Redesigning an antibody Fv against Enhancer of rudimentary homolog

The target is Enhancer of rudimentary homolog: MSHTILLLQPTDNIESRSWSDYENTTECLEGICRVYEEYLKKKVPAQNEITYDISHLFEFIDDLKDLSMLVLDNTTYTYVPHNKQYVKESIYKLMNNRLNNQH

The starting antibody Fv, numbered sequentially along each chain, is: VH: QVQLVQSGAEVKKPGASVKVSCKASGYTFTYYDINWVRQAPRQGLEWMGMIALIIDETRYAQKFKDRVTMTRDTSTSTVYMELSSLRSEDTAVYYCARAARQIGIKSATDYWGQGTLVTVSS VL: DIVMTQTPLSLSVTPGQPASISCRSSESLLDSKGNNWLYWYLHKPGQPPQLLIYLASNRASGVPDRFSGSGSGTDFTLKISRVEAEDVGVYYCMQLLQLPFTFGGGTKVEIK

Modelled complex:
């Protein structure tokens, strides 16, 4: 369990900065997916069920002005920063494991 | 606009290796997986393996695990499939095919290369 | 490995008549979310394979509505309501539920 802080700046406007925290990295990654899903709901508000390609999520992440994950290292009690590439790889691994292991 | 262009036909002797290239264009290369599928004469389609380009990880069918290597070159948007210790039964058309990962229910769009004939003969 | 069994091995169809192709899997392709991980491809002479149906019943973009897929679990069917000359080729089912991904043996469709 590694407490994780998400730093998000969607646009060039500094006032668009926000942060949130999660009990672990998996919940944070799911939170990032929810950010994209809420964006999609605004673009297609009549849609009850959201489906998308992971590539479109990655393009959305690329378009964010800034996105960082700070993951607590329990041995040093410091937060380790991670960039967009780490986020994309981690989301892929999370979704790939869930998809490949389902029946 | 999405294209997968494969290298040309090859003739090899038993025991040799072959390396087939697959150059992608028209999309962000690492955001999709690449599958390799072959078809031997008078046979159906056979999945050989895949490479998850974003994380540079491969999964091979057990039949090929000891003989196949799949690699990427992100600077040229190219995937390679190398098959070693060739036998006459490896004579086939080899295809690369793009696959997306779906989140939710919808399936991915599927684009295939034109195929590469590899002939293994004495 | 999941074994995919297609029947018939070939069909010879009069233009305008229906065709039906069966695909059976050795294990259920139904996931916990209700999706069947079964795909249909058409391999036309001189072309690479093309996707027709994804997740058992959904037509891929640009595929005519005379193609339809149905079935769940272990039994799946591809139907062509009115076969046209351009539909000639070999049809394959493929499962993408678990590695290794596997294809059916193929069904050759010809025009009489």
């Amino acid at each position: 369990m590694s407490h994780t802080i998400l730093l998000l700046q969607p646009t060039d406007n500094i006032e668009s900065r926000s942060w949130s925290d999660y009990e672990n990295t998996t919940e944070c990654l799911e939170g990032i997916c929810r950010v994209y899903e809420e964006y999609l709901k605004k673009k297609v508000p009549a849609q009850n069920e959201i489906t998308y390609d992971i590539s479109h999520l990655f393009e959305f992440i690329d378009d964010l002005k800034d996105l960082s994950m700070l993951v607590l290292d329990n041995t040093t009690y410091t937060y380790v920063p991670h960039n967009k590439q780490y986020v994309k790889e981690s989301i892929y691994k999370l979704m790939n494991n869930r998809l490949n292991n389902q029946h | 606009q999405v294209q997968l262009v494969q290298s040309g036909a090859e003739v090899k002797k038993p025991g040799a290796s072959v390396k087939v290239s697959c150059k992608a264009s028209g999309y962000t290369f690492t955001y999709y997986d690449i599958n390799w599928v072959r078809q031997a004469p008078r046979q159906g389609l056979e999945w050989m393996g895949m490479i998850a380009l974003i994380i540079d990880e491969t999964r091979y069918a057990q039949k090929f695990k000891d003989r196949v290597t799949m690699t990427r070159d992100t600077s040229t948007s190219t995937v390679y499939m190398e098959l070693s210790s060739l036998r006459s039964e490896d004579t086939a058309v080899y295809y690369c095919a793009r696959a997306a990962r779906q989140i939710g229910i919808k399936s991915a769009t599927d684009y295939w290369g034109q195929g590469t004939l590899v002939t293994v003969s004495s | 490995d999941i074994v995919m069994t297609q029947t018939p091995l070939s069909l010879s169809v009069t233009p305008g008549q229906p065709a039906s192709i069966s695909c059976r899997s050795s294990e259920s392709l139904l996931d916990s979310k209700g999706n069947n991980w079964l795909y249909w491809y058409l391999h036309k002479p001189g072309q690479p394979p093309q996707l027709l149906i994804y997740l058992a019943s959904n037509r891929a973009s640009g595929v005519p509505d005379r193609f339809s897929g149905s079935g769940s679990g272990t039994d799946f069917t591809l139907k062509i309501s009115r076969v046209e000359a351009e539909d000639v080729g070999v049809y394959y089912c493929m499962q993408l539920l678990q590695l290794p991904f596997t294809f059916g043996g193929g069904t050759k469709v010809e025009i009489k």

All structures and changes in binding described here are a computational model's predictions, and none has been observed experimentally.

1. Problem: With the starting design as the template, what does VH A108Y do in CDR-H3? Solution: The swap is predicted to be tolerated, with no clear gain, so the template stays. Alanine and tyrosine both only graze target Asp53. VH Gln102 gains packing against target Tyr52 and Asp53, but the added ring itself seems to find little to cover.

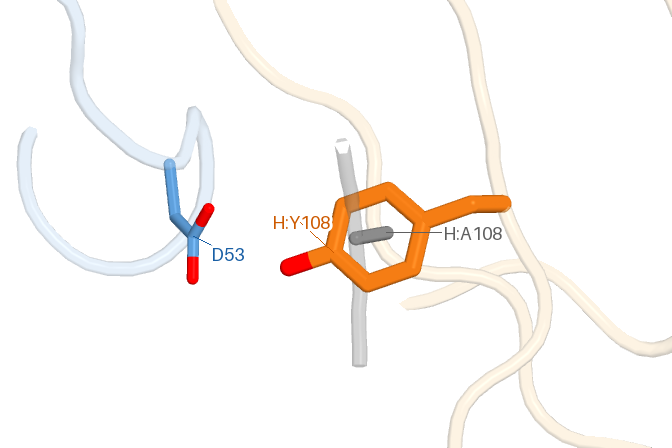
VH A108Y near target Asp53, with the old binder laid onto the new pose; the old side chain is gray, the new one orange and the target blue. Throughout, dashed lines are the polar contacts of just the one model drawn; only those that persist from model to model count as bonds in the text.

2. Problem: How does VH D33W fare in CDR-H1? Solution: It is predicted to be severely damaging. VH Asp33 hydrogen-bonds to target Tyr92 and packs against it, whereas the tryptophan variant cannot be placed reliably. A bulky indole probably fails to fit where a small carboxylate meets the tyrosine. Aspartate stays.

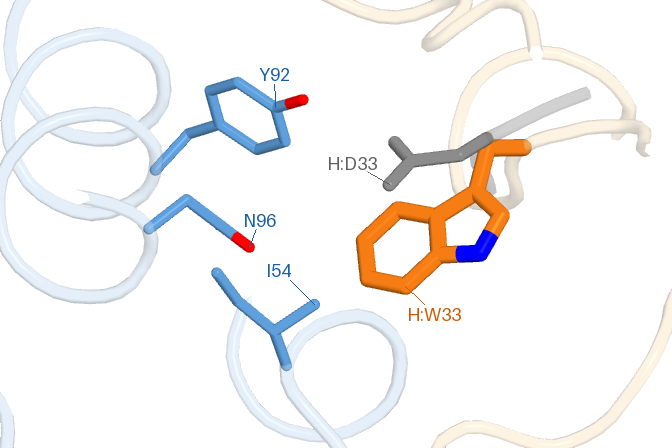
VH D33W with target Ile54, Tyr92 and Asn96.

3. Problem: What follows from VH I54R in CDR-H2? Solution: The prediction is strongly damaging, and the swap is dropped. VH Ile54 lies against two aromatic residues, target Phe58 and Tyr92. The variant has no trustworthy pose, but a long, charged arginine is plausibly a poor substitute for a compact hydrocarbon against those rings.

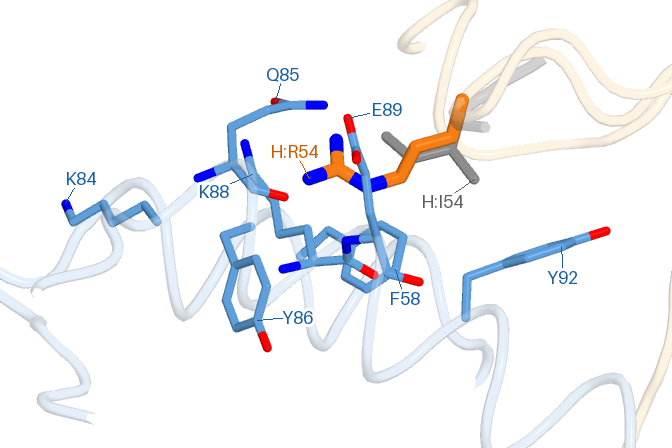
VH I54R laid onto the earlier design's pose, among target residues including Phe58, Lys88, Glu89 and Tyr92.

4. Problem: What is the effect of VH M50Y, also in CDR-H2? Solution: This variant is predicted to be neutral and is not kept. Methionine brushes target Tyr92, while tyrosine brushes target Asn96. Elsewhere, VH Gln102 gains packing on target Tyr52 and Asp53, and VH Arg101 loses its hydrogen bond to target Asn96. These changes may offset each other, or may each matter little.

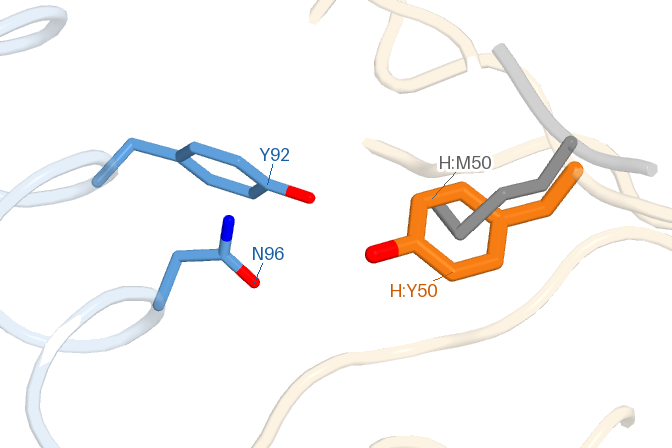
VH M50Y beside target Tyr92 and Asn96.

5. Problem: How does the design respond to VH I103S in CDR-H3? Solution: Serine is predicted to be tolerated, leaving the template as it is. It gives up isoleucine's packing on target Ile54 and Met95, but keeps the packing and backbone-to-backbone hydrogen bond with target Tyr52. Its hydroxyl adds a bond to that residue's backbone, and VH Gln102 now packs there too, which may compensate for the lost nonpolar contact.

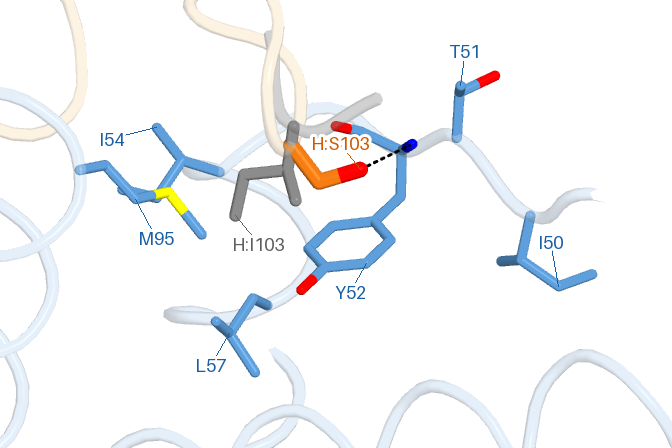
VH I103S with target residues including Tyr52, Ile54 and Met95.

6. Problem: What happens one position earlier, with VH Q102M? Solution: Predicted binding is essentially unchanged, and glutamine stays. It only skims target Tyr52 and Asp53, and methionine skims just the aspartate. VL Leu96 gains a backbone hydrogen bond to target Arg98 and VL Phe101 packs against that arginine, while VH Arg101 loses its bond to target Asn96. The contacts rearrange without evident net benefit.

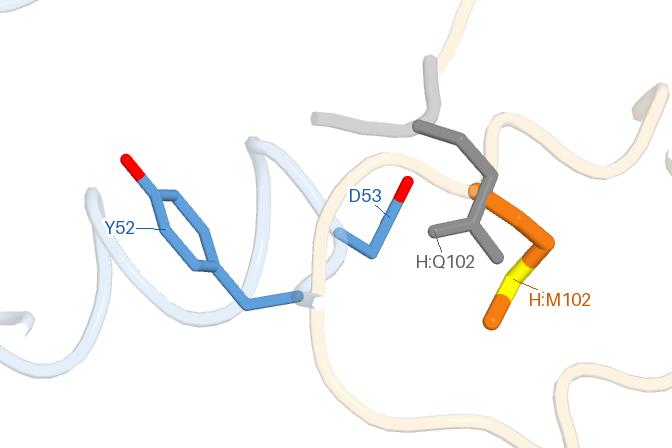
VH Q102M next to target Tyr52 and Asp53.

7. Problem: What does an aromatic ring do in CDR-H2, through VH I54Y? Solution: It is predicted to be damaging, so isoleucine remains. The template packs this position against target Phe58 and Tyr92, but the variant's placement is uncertain. Although aromatic rings often pair well, tyrosine's broad, flat shape and polar tip may suit this space less than a branched aliphatic chain does.

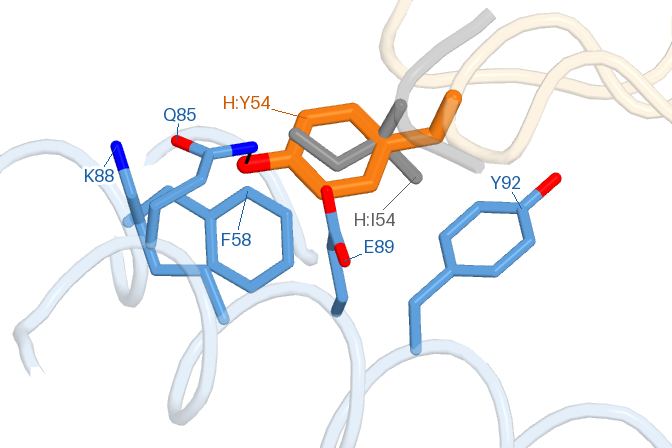
VH I54Y with target Phe58, Gln85, Lys88, Glu89 and Tyr92.

8. Problem: And how does VH I54P compare with the template? Solution: Proline is predicted to be highly damaging and is discarded. Again no dependable pose emerges. Proline restricts the backbone and has a shorter reach, so it may distort CDR-H2 or leave target Phe58 and Tyr92 poorly covered. Together with arginine and tyrosine, it suggests that isoleucine's shape matters as well as its nonpolar character.

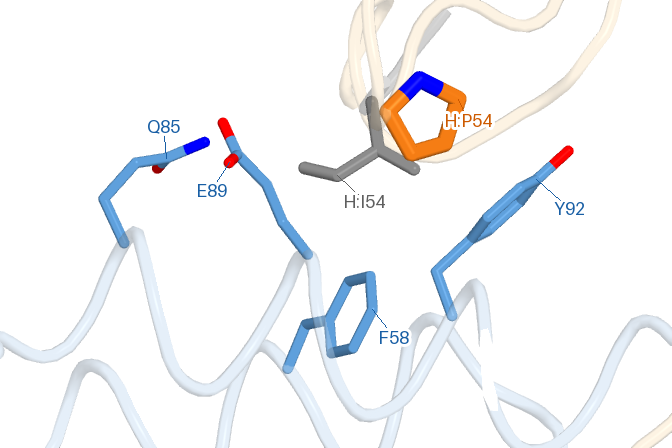
VH I54P near target Phe58, Gln85, Glu89 and Tyr92.

9. Problem: What comes of VH R101L in CDR-H3? Solution: The swap is predicted to be advantageous, and this variant becomes the template. Leucine preserves arginine's backbone pairing with target Ile54 and its packing on target Ile54 and Tyr92, while losing the hydrogen bonds to target Tyr92 and Asn96. Those bonds may not have repaid the cost of drawing a charged group out of water, a cost that leucine avoids.

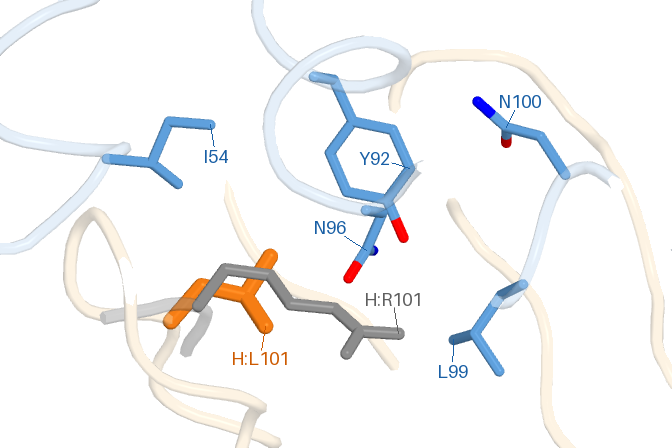
VH R101L with target Ile54, Tyr92, Asn96, Leu99 and Asn100.

10. Problem: On this new template, how does VH I103F perform? Solution: The larger side chain is predicted to be tolerated, but is not adopted. Phenylalanine retains packing on target Tyr52 and Met95 and reaches target Cys33. It loses contact with target Ile54 and the backbone bond to target Tyr52, while the backbone of VL Leu99 gains a bond to target Gln102. The new contacts apparently serve about as well as the old.

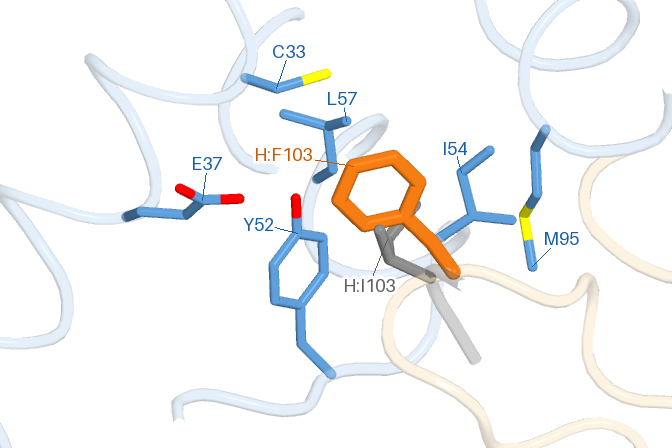
VH I103F among target residues including Cys33, Tyr52, Ile54 and Met95.

11. Problem: What if that side chain is shortened instead, by VH I103V? Solution: The predicted effect is neutral, and isoleucine is retained. Valine no longer reaches target Ile54, but holds the backbone bond to target Tyr52 and the packing on target Tyr52 and Met95. VL Leu97 also gains contact with target His103. Serine, phenylalanine and valine together mark VH position 103 as accommodating, despite its direct contact with the target.

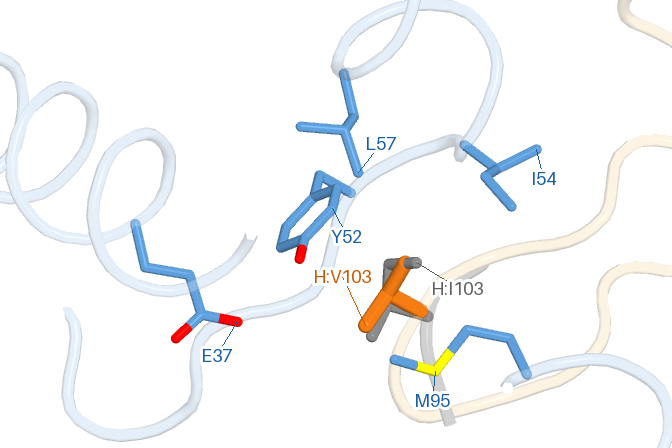
VH I103V with target Glu37, Tyr52, Ile54, Leu57 and Met95.

12. Problem: What does VH E57D change in CDR-H2? Solution: It is predicted to be tolerated, with the template unchanged. Glutamate has only a glancing contact with target Lys93, and the shorter aspartate has no lasting contact at all. Opposite charges can attract, but this marginal pairing seems to contribute little.

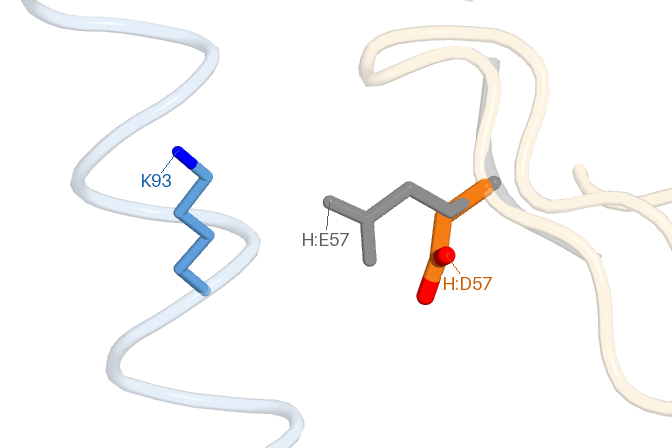
VH E57D near target Lys93.

13. Problem: How does VH S107Y fare in CDR-H3? Solution: Tyrosine is predicted to be advantageous and joins VH Leu101 in the template. Serine makes no stable contact with the target, and tyrosine only lightly meets target Asn96. So slight a contact does not explain the gain, though the ring might help to support the loop.

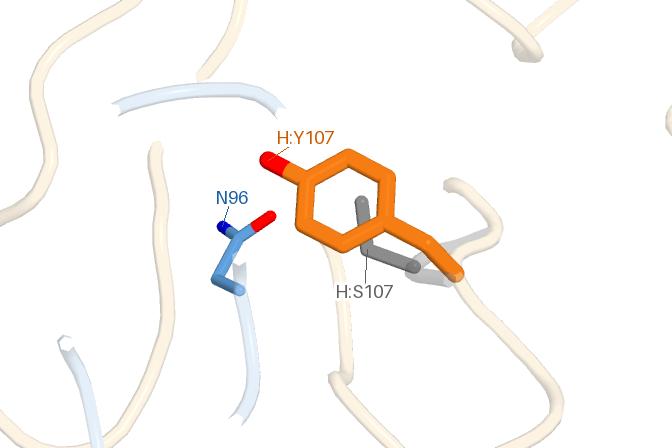
VH S107Y beside target Asn96.

14. Problem: What results from VH I105G in the same loop? Solution: The prediction is advantageous, and the swap is carried into the template. VH Ile105 has no persistent target contact at this stage, whereas the glycine backbone hydrogen-bonds to target Arg98. VL Phe101 also gains packing on that arginine, and VH Ile103 trades target Ile54 for target Thr51. Glycine's small size and backbone freedom may let the loop settle more comfortably against the target.

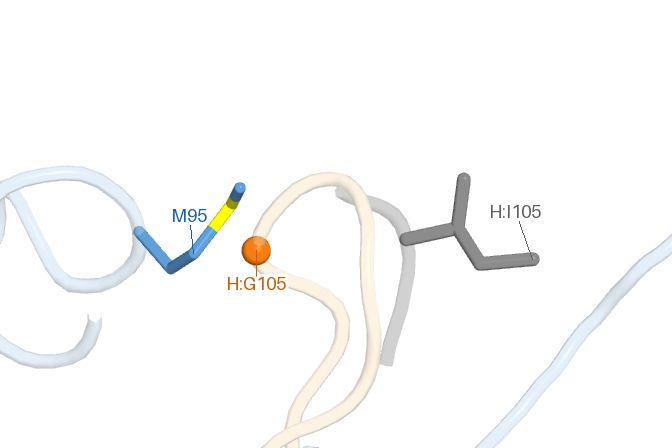
VH I105G near target Met95, with the old binder laid onto the new pose.

15. Problem: What is the effect of VH Y32N in CDR-H1? Solution: Asparagine is predicted to be tolerated, though it is not carried forward. Tyrosine both packs against target Ser55 and hydrogen-bonds to it, while asparagine scarcely reaches it. Nothing new replaces those interactions, which suggests that they add little.

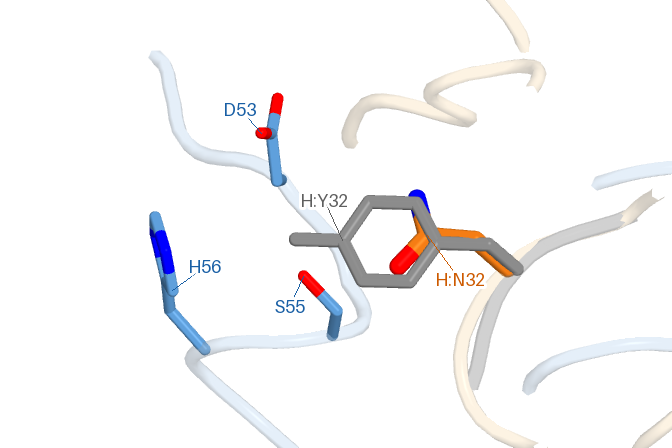
VH Y32N with target Asp53, Ser55 and His56.

16. Problem: How does the neighboring swap VH D33N turn out? Solution: It is predicted to be severely damaging, so aspartate stays. Asparagine still packs on and hydrogen-bonds to target Tyr92, even adding a bond from its backbone, but the pose shifts. VH Met50 and Arg59 lose their contacts with target Leu99, including the arginine's hydrogen bond, and VH Tyr107 and VL Trp37 pack there instead. Since both tryptophan and this similarly sized amide fare badly, the carboxylate itself probably helps to set the binding geometry.

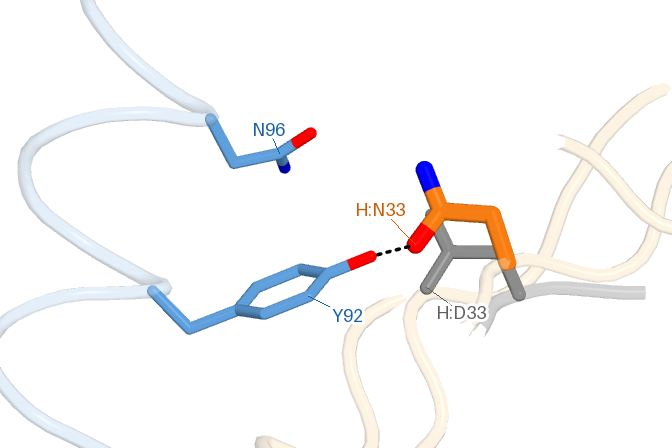
VH D33N beside target Tyr92 and Asn96.

17. Problem: What does VL L96W do in CDR-L3? Solution: The variant is predicted to be neutral, and the template stands. The leucine backbone hydrogen-bonds to target Arg98, which tryptophan merely grazes, and VH Gly105 loses its bond to that arginine as well. The contacts do not explain why these losses are tolerated, but they caution against crediting glycine's earlier gain to its hydrogen bond alone.

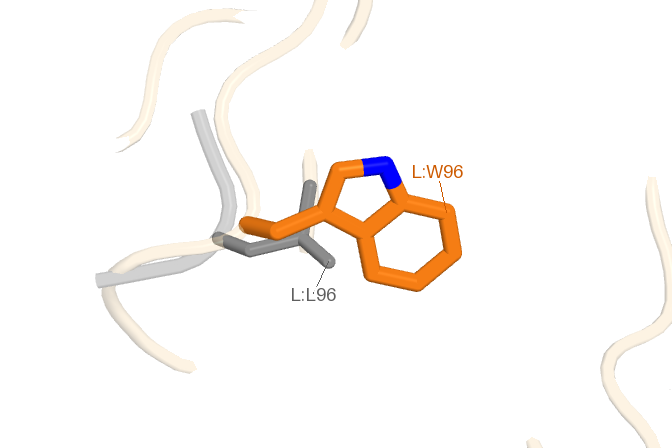
VL L96W, with no target residue close enough to be drawn.

The best design overall carries VH R101L + S107Y + I105G and is predicted to bind far better than the start, with a confidently modelled interface. Its sequence is: VH: QVQLVQSGAEVKKPGASVKVSCKASGYTFTYYDINWVRQAPRQGLEWMGMIALIIDETRYAQKFKDRVTMTRDTSTSTVYMELSSLRSEDTAVYYCARAALQIGGKYATDYWGQGTLVTVSS VL: DIVMTQTPLSLSVTPGQPASISCRSSESLLDSKGNNWLYWYLHKPGQPPQLLIYLASNRASGVPDRFSGSGSGTDFTLKISRVEAEDVGVYYCMQLLQLPFTFGGGTKVEIK

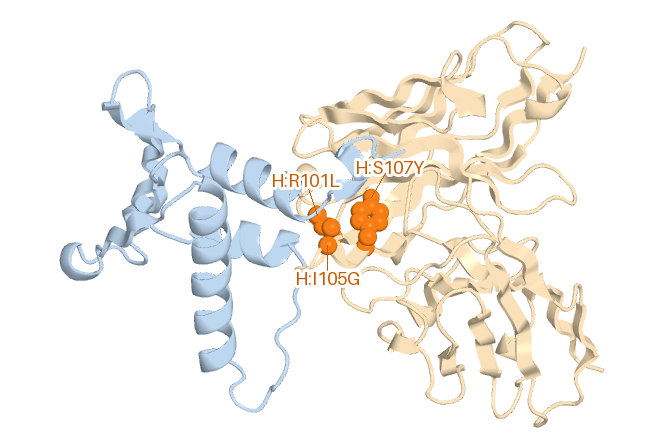
The final complex, with the target pale blue, the binder pale orange and the side chains that differ from the start as orange spheres.

The predictions favor a binder that surrounds target Tyr92 on its helix. The strongest preferences are for aspartate at VH 33, hydrogen-bonded to that tyrosine, and a branched, nonpolar isoleucine at VH 54, against target Phe58, Lys88 and Tyr92. At VH 101, leucine is favored over arginine, pairing its backbone with target Ile54 and packing on target Ile54, Tyr92, Met95 and Asn96 in the final model. VH Ala52 and Ile55 add to the packing around target Tyr92, while VH Tyr31 hydrogen-bonds to target Asp62 and Lys88, although no swap tests these three.

Further along CDR-H3, the predictions favor glycine at VH 105 and tyrosine at VH 107. Both finally meet target Arg98, together with VL Trp37, Leu96 and Phe101. There is more freedom at VH 103, and VH 32, 50, 57, 102 and 108 and VL 96 each tolerate the one swap tried. The changes to avoid, as predicted, are replacing the VH Asp33 carboxylate, even with its amide, and putting a long charged chain, a polar aromatic ring or proline in place of VH Ile54.